# Shaping a Minibinder for a Bacterial Ester Cyclase

The target was a bacterial ester cyclase: MNIERLKQKMVEFETAINHANEALMQQLVDSQAPFYTPIATEPLYGAAGFLAVVHFLRSGFADVHWKLEEAVAEGNTVAVRWTCSGTHSGEFMGIPPTGKRFSICTMNFYRFNDQEQIVSDTAAEGMIGILRAIGAVS

The starting design was a 68-residue minibinder: SELEEREEKLRKARESGGRYAKKFEAKQNRRIAATGSKKKIKDLKAAIKAPKEFVRQMLDYYEDLLFN

In silico complex, binder last:
């Protein structure tokens, strides 16, 4: 697998998620690809799955944005570090807009098929997973 | 009480998730009504299913966060 091409696919993916570009996402993602968000008990699938997350975030954070900070590739795998940011401008999970901003680091491993489409996405859960497991947060 | 506050937060989140899912479905149904393409209709129906599933997962996660 050509790792520079796969890294370029992640640049295209950055464009697709930031513009919620359905057609581009359908080209970049295998239609049968299961992926799990950090909170998932069941997979989401394909471009529709990725866009469901993007559109839900946009409903509360109209300016949500992912910046591709770094990509490291080996074989058919690309590890990516993102900065995800946004302004709480709409109702989200029952919380009225606060106008507050967030800016967080997210990290994902993307695996590709022979057509250079994403077939899996594994997301980091972060420290909150530890704190919840030991009862430090409710 | 603290329990009552957690229950109210969950209730508000469920109502918000319901409004979001309903609004998203209505938008996709309008797109379905506007197209004659069978392929496009199949894609749009799949697009309705994924947001409902994600909202369900978000609410389950929030419930766990609030009560566990």
């Amino acid at each position: 697998m050509n790792i520079e091409r796969l890294k370029q696919k992640m640049v295209e993916f950055e464009t697709a998620i930031n513009h919620a570009n359905e057609a581009l996402m359908q080209q970049l993602v295998d239609s049968q690809a299961p992926f799990y968000t950090p909170i998932a008990t069941e997979p989401l699938y394909g471009a529709a799955g990725f866009l469901a997350v993007v559109h839900f975030l946009r409903s509360g954070f109209a300016d949500v944005h992912w910046k591709l900070e770094e990509a490291v590739a080996e074989g058919n795998t690309v590890a990516v570090r993102w900065t995800c940011s946004g302004t709480h401008s709409g109702e989200f999970m029952g919380i009225p807009p606060t106008g507050k901003r967030f800016s967080i680091c997210t990290m994902n491993f993307y695996r590709f098929n022979d057509q250079e489409q994403i077939v899996s996405d594994t997301a980091a859960e972060g420290m909150i997973g530890i704190l919840r497991a030991i009862g430090a947060v409710s | 009480s603290e329990l009552e506050e957690r229950e109210e937060k969950l209730r508000k989140a469920r109502e918000s998730g319901g409004r979001y899912a309903k609004k998203f479905e209505a938008k996709q149904n309008r797109r379905i009504a506007a197209t004659g393409s069978k392929k496009k209709i199949k894609d749009l129906k799949a697009a309705i299913k994924a947001p409902k599933e994600f909202v369900r997962q978000m609410l389950d996660y929030y419930e766990d966060l609030l009560f566990n």

The site centred on a nonpolar surface formed by target I39, L44, V53, F56, F92 and M93, bordered by the charged E22, E91 and R132. The binder's second helix lay across this surface, while its first met target H55, F56 and the loop from E91 to G94. All structures and outcomes described here were predicted computationally, and none was tested by experiment.

Each design was made from, and compared with, the working design. This was initially the starting sequence, and mutations were carried forward only when the prediction improved.

## The margins and middle of the nonpolar surface

P51S, in the second helix, gave a poorer predicted binder. The proline had rested against target A52, and the serine variant could not be placed reliably. Exchanging a rigid, nonpolar ring for a small polar side chain may have loosened the fit in this sequence.

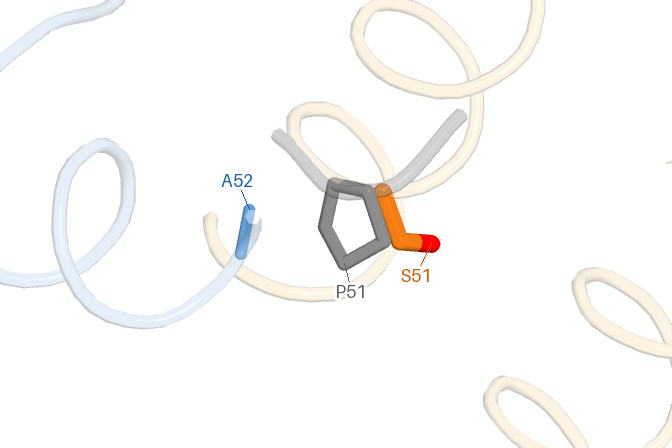
P51S is overlaid on the earlier pose near target A52, with the old side chain gray, the new one orange and the target blue. Each close-up shows one of several predicted models, with close polar atoms joined by dashes; some don't hold up in repeat predictions, and the text doesn't count them.

The next design, E53F/L65W, was a far poorer predicted binder. Binder E53 had lain against target L44, and binder L65 against target V137. With aromatic rings at both positions, no dependable arrangement emerged. Either ring may have been too bulky for its loop.

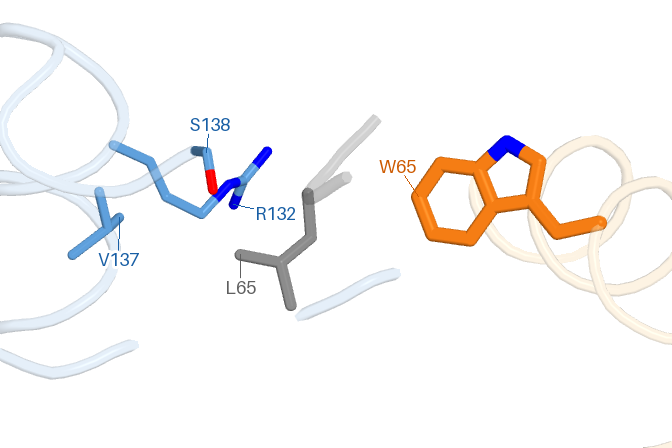
L65W is superimposed on the earlier pose beside target R132, V137 and S138.

A13G/A47L made a much poorer predicted binder, with an uncertain placement. Glycine removed the methyl group that had met target M93, and it also tends to destabilize helices. Leucine added bulk where the binder had only grazed target A48. Either could have been responsible.

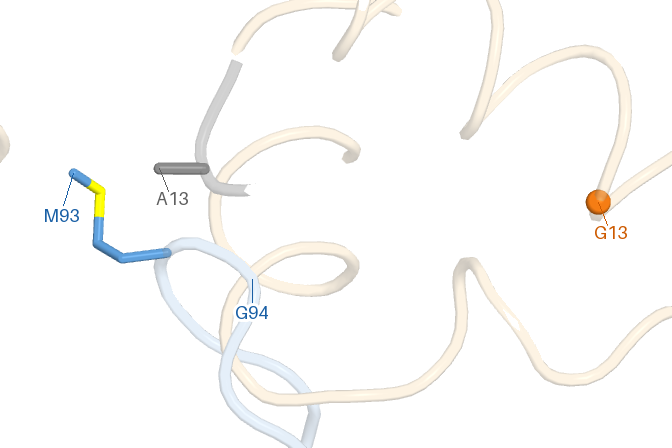
A13G is laid onto the earlier pose with target M93 and G94.

With M58I/L66I, the result was a far poorer predicted binder. Binder M58 had reached among target I39, F56, F92 and M93, whereas binder L66 only brushed target S138. Both replacements were still nonpolar, and the modelled complex was too uncertain to explain the loss.

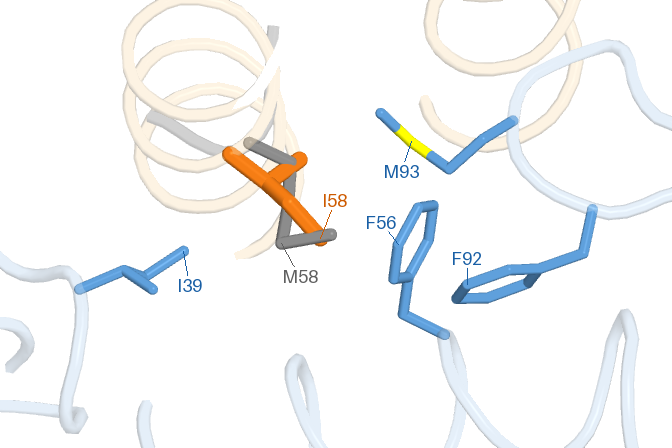
M58I appears among target I39, F56, F92 and M93.

K40E/P51F produced a far better predicted binder and became the working design. Binder position 40 had no consistent partner before or after, but F51 extended proline's contact with target A52 to H55 and F56. Binder Y20 moved its hydrogen bonding from the backbone of target F56 to that of E91 and F92, and binder D43 gained a hydrogen bond to target Q26. Broader aromatic contact may have helped, although the mutations were not separated.

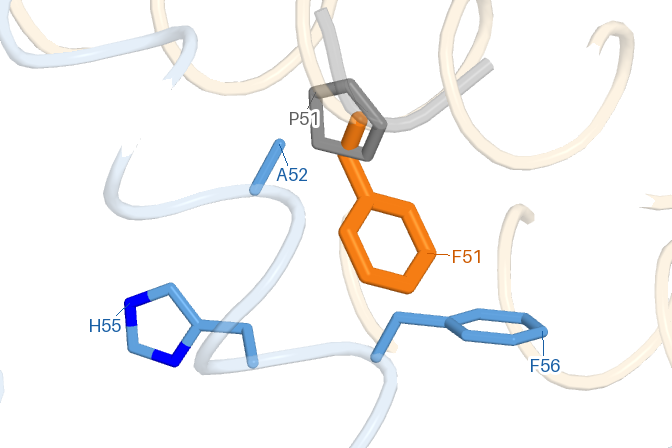
P51F is shown beside target A52, H55 and F56.

## The target loops around I39, M93 and S138

R19K/L65H was a much poorer predicted binder. Binder R19 had formed a salt bridge with target E91, and binder L65 had leaned on target R132 and S138. Lysine kept the charge with less reach, while histidine made an aliphatic position more polar. Without a trustworthy pose, the cause remained open.

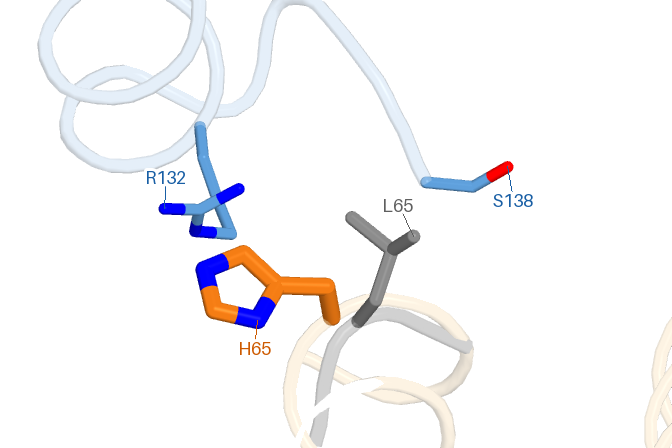
L65H is overlaid on the earlier pose near target R132 and S138.

Combining mutations as M58W/Y61Q also gave a far poorer predicted binder. Tryptophan kept methionine's partners and added target F92, and the binder gained other contacts with target M93. However, Q61 retained target I39 without R132, and binder L65 lost target S138. Gains in the middle may have failed to offset a looser helix end.

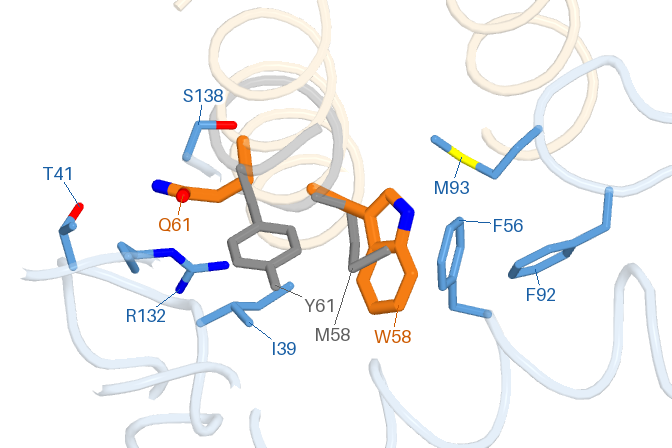
M58W/Y61Q is drawn with target I39, T41, F56, F92, M93, R132 and S138.

F54L/Y61W yielded a comparable predicted binder and was not kept. Leucine held target L44, A52, V53 and F56 but fell short of T37 and I39. Tryptophan met target I39 without R132, and binder M58 lost target M93. The two hydrophobic replacements apparently covered enough surface despite these losses.

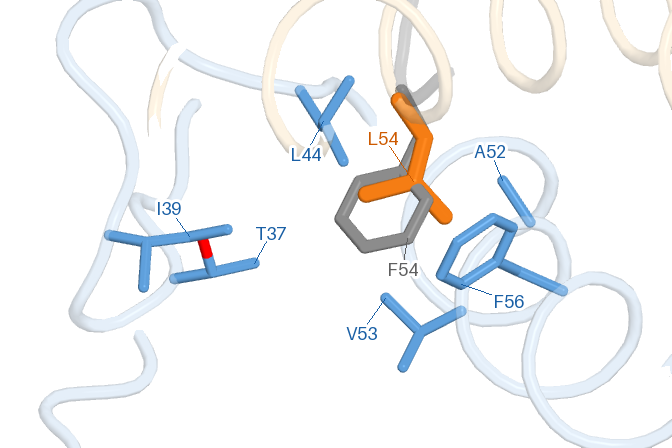
F54L is shown with target T37, I39, L44, A52, V53 and F56.

A13Y/L65N proved a far poorer predicted binder. Tyrosine still touched target M93, but neighbouring binder S16 no longer did. Asparagine scarcely reached target S138, and binder Y61 lost target R132. Crowding in the first helix and reduced nonpolar contact in the second were both plausible causes.

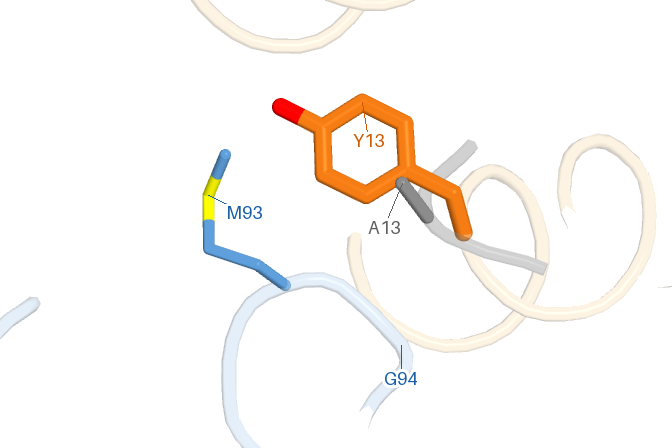
A13Y appears next to target M93 and G94.

On its own, Y61A made a much poorer predicted binder. The tyrosine had spanned target I39 and R132, and without it the binder had no convincing placement. An aromatic ring can cover both an aliphatic side chain and part of an arginine, a role for which alanine was probably too small.

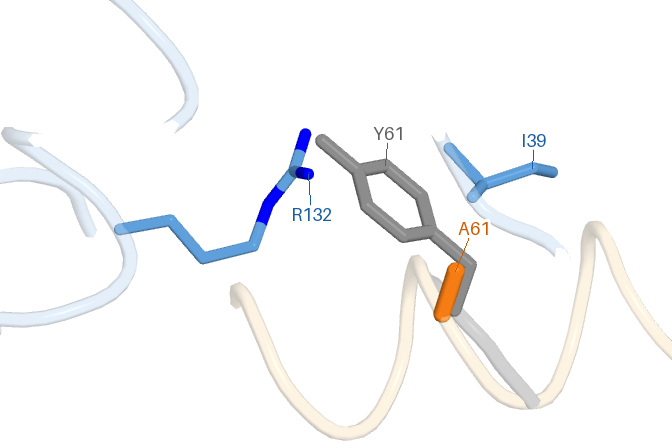
Y61A is drawn with target I39 and R132.

K12L/M58V was about as good a predicted binder as the working design, which stayed in place. Leucine made less contact with target G94 than lysine had, while valine preserved contact with target I39, F56 and M93. Since valine, like isoleucine, branches next to the backbone, such branching alone seemed unlikely to explain the earlier M58I/L66I result.

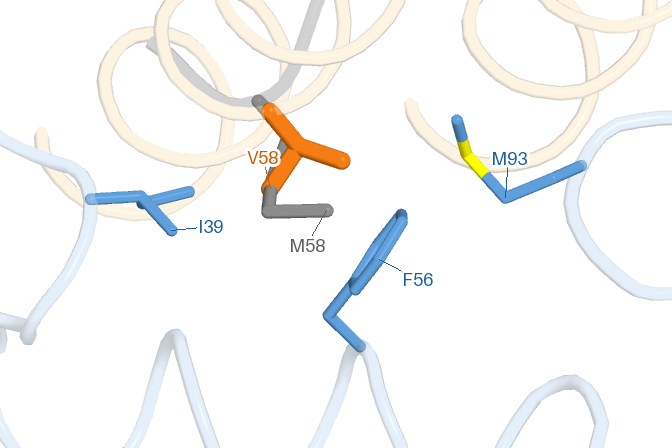
M58V is shown among target I39, F56 and M93.

## The flank at target E22 and L44

R31Y/E53F gave a far poorer predicted binder, whose position on the target was unresolved. Tyrosine removed the charge that had paired with target E22, and phenylalanine replaced the glutamate beside target L44. E53F had now featured twice in a large loss, but never alone.

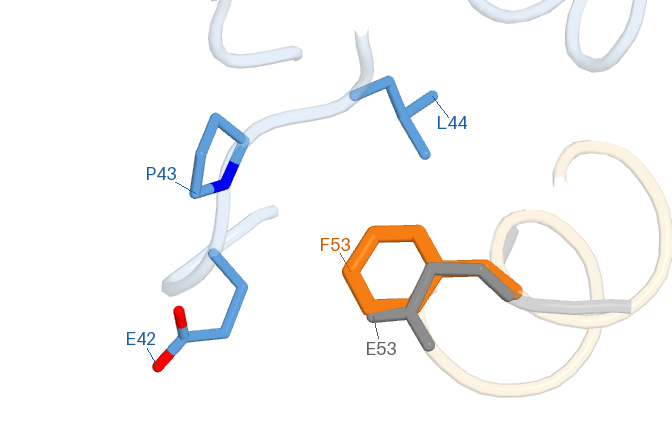
E53F is laid onto the earlier pose beside target E42, P43 and L44.

After A13G/R31K, the design was a poorer predicted binder. Glycine only skimmed target M93 and G94, and lysine did not maintain arginine's salt bridge to target E22. Binder D43 sat near that like-charged glutamate, and binder F54 lost target A52, although binder S16 gained a hydrogen bond to the target M93 backbone. Arginine's reach may have mattered alongside its charge.

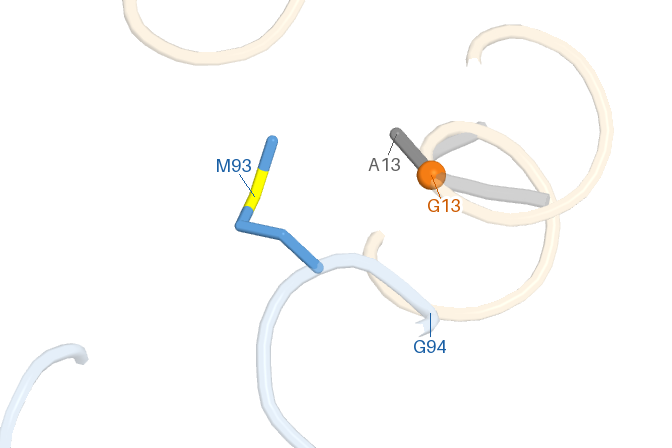
A13G is shown near target M93 and G94.

L44G/E53L was a better predicted binder and was carried forward. Glycine gave up a marginal contact with target E22, while L53 lay against both E42 and L44 of the target. Leucine may have suited this loop better than charged glutamate or bulkier phenylalanine, though glycine could also have contributed. The gain came even though binder E40 and D43 were near the like-charged target E22, and binder F51 lost target A52.

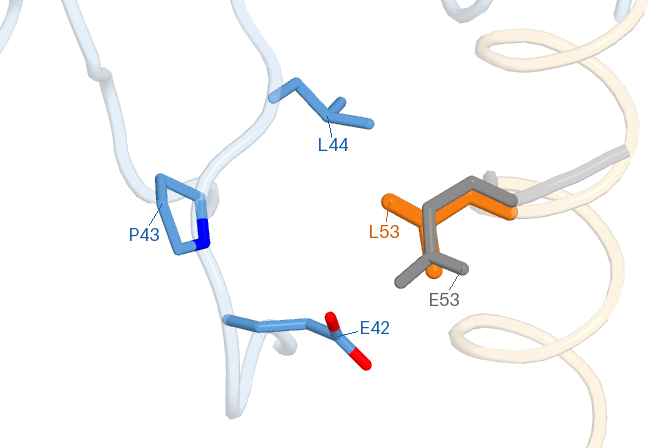
E53L appears alongside target E42, P43 and L44.

## Along the face of the binder's second helix

The single mutation F54E produced a far poorer predicted binder. Phenylalanine had nestled among target T37, L44, A52, V53 and F56. The binder now adopted a different pose, with its glutamate against target F92 and the like-charged E91, hydrogen bonding to the backbone of target M93 and G94. The cost of burying a charge probably disfavored the original arrangement.

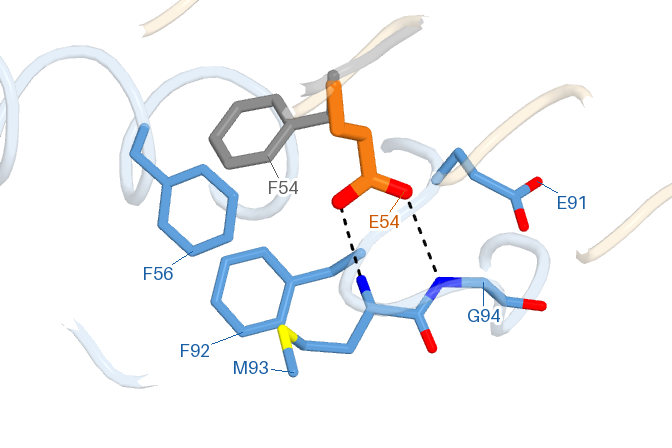
F54E is shown with target F56, E91, F92, M93 and G94, with the old binder laid onto the new pose.

L65I left the design neither a better nor a poorer predicted binder, so leucine stayed. Isoleucine met the same target residues, R132 and S138, suggesting that size and nonpolar character mattered more here than exact shape.

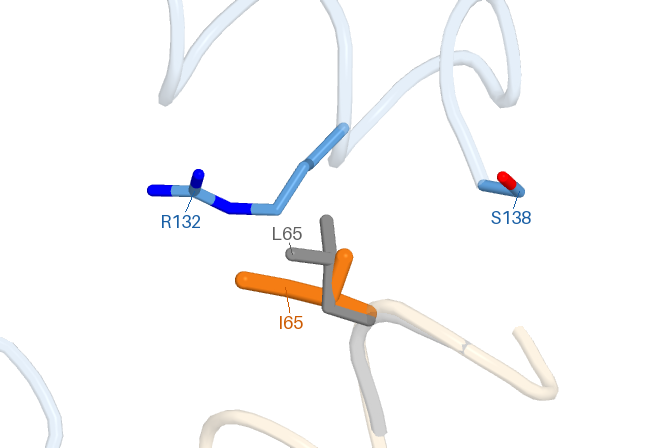
L65I is drawn beside target R132 and S138.

A13Y/F54L resulted in a much poorer predicted binder. Leucine lost target T37. Tyrosine kept contact with target M93, but its surroundings changed: binder Y62 lost that methionine, while binder Y20 gained target F92 and a hydrogen bond to the target M93 backbone. Because F54L had been tolerated alongside Y61W, A13Y was the likelier cause, though this was not established.

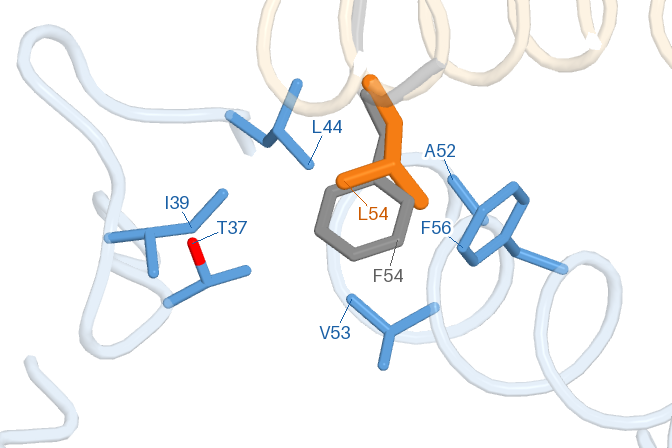
F54L appears among target T37, I39, L44, A52, V53 and F56.

F51S gave a better predicted binder and was adopted. Serine surrendered the ring's contacts with target H55 and F56 and only grazed target A52. Binder Y20 regained its hydrogen bond to the target F56 backbone while losing that to E91. Binder S16 settled against target E91, and binder L59 against target M93. Removing the ring may have let the helices seat differently. Serine had fared worse than proline at the outset, so its value probably depended on the surrounding sequence.

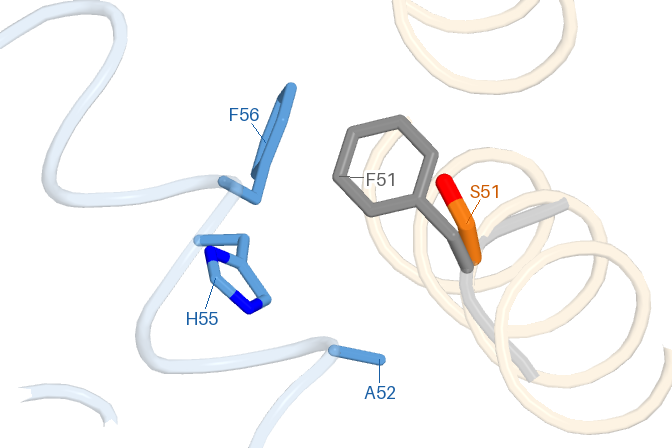
F51S is shown beside target A52, H55 and F56.

## The interface as a whole

The best design carried K40E/L44G/P51S/E53L: SELEEREEKLRKARESGGRYAKKFEAKQNRRIAATGSKKEIKDGKAAIKASKLFVRQMLDYYEDLLFN

It was a far better predicted binder than the starting design, and its interface was modelled with confidence.

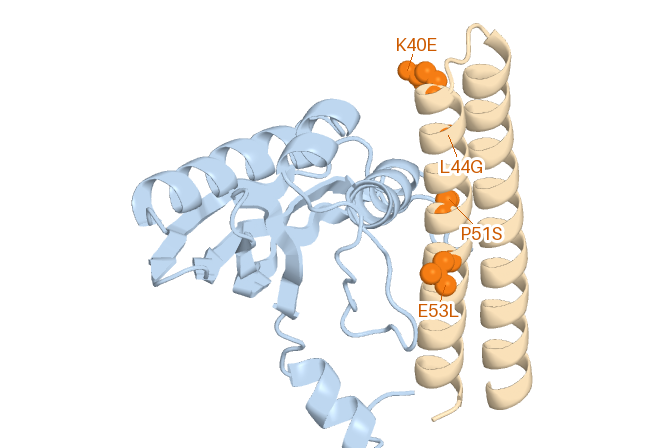
The final complex shows the target in pale blue and the binder in pale orange, with side chains that differ from the start as orange spheres.

The predictions favored a hydrophobic face on the binder's second helix. The clearest evidence concerned F54, seated among target L44, V53 and F56, and Y61, against target I39 and R132. Position 54 needed a nonpolar side chain, and position 61 appeared to need a large ring. Medium-sized nonpolar residues suited binder positions 53, 58 and 65. On the first helix, A13 fitted against target M93, while Y20 and F24 covered target F56 and H55.

Around this core, the favored design paired binder R19, R31, R56 and D64 with target E91, E22, E42 and R132, respectively. The predictions argued most directly against an acid at binder position 54 or alanine at 61. Less certainly, because the mutations came in pairs, they disfavored glycine or tyrosine at 13, phenylalanine at 53, polar or aromatic residues at 65, and replacement of R19 or R31. Binder position 51 had to be judged in context, since more direct contact there did not always make a better predicted binder.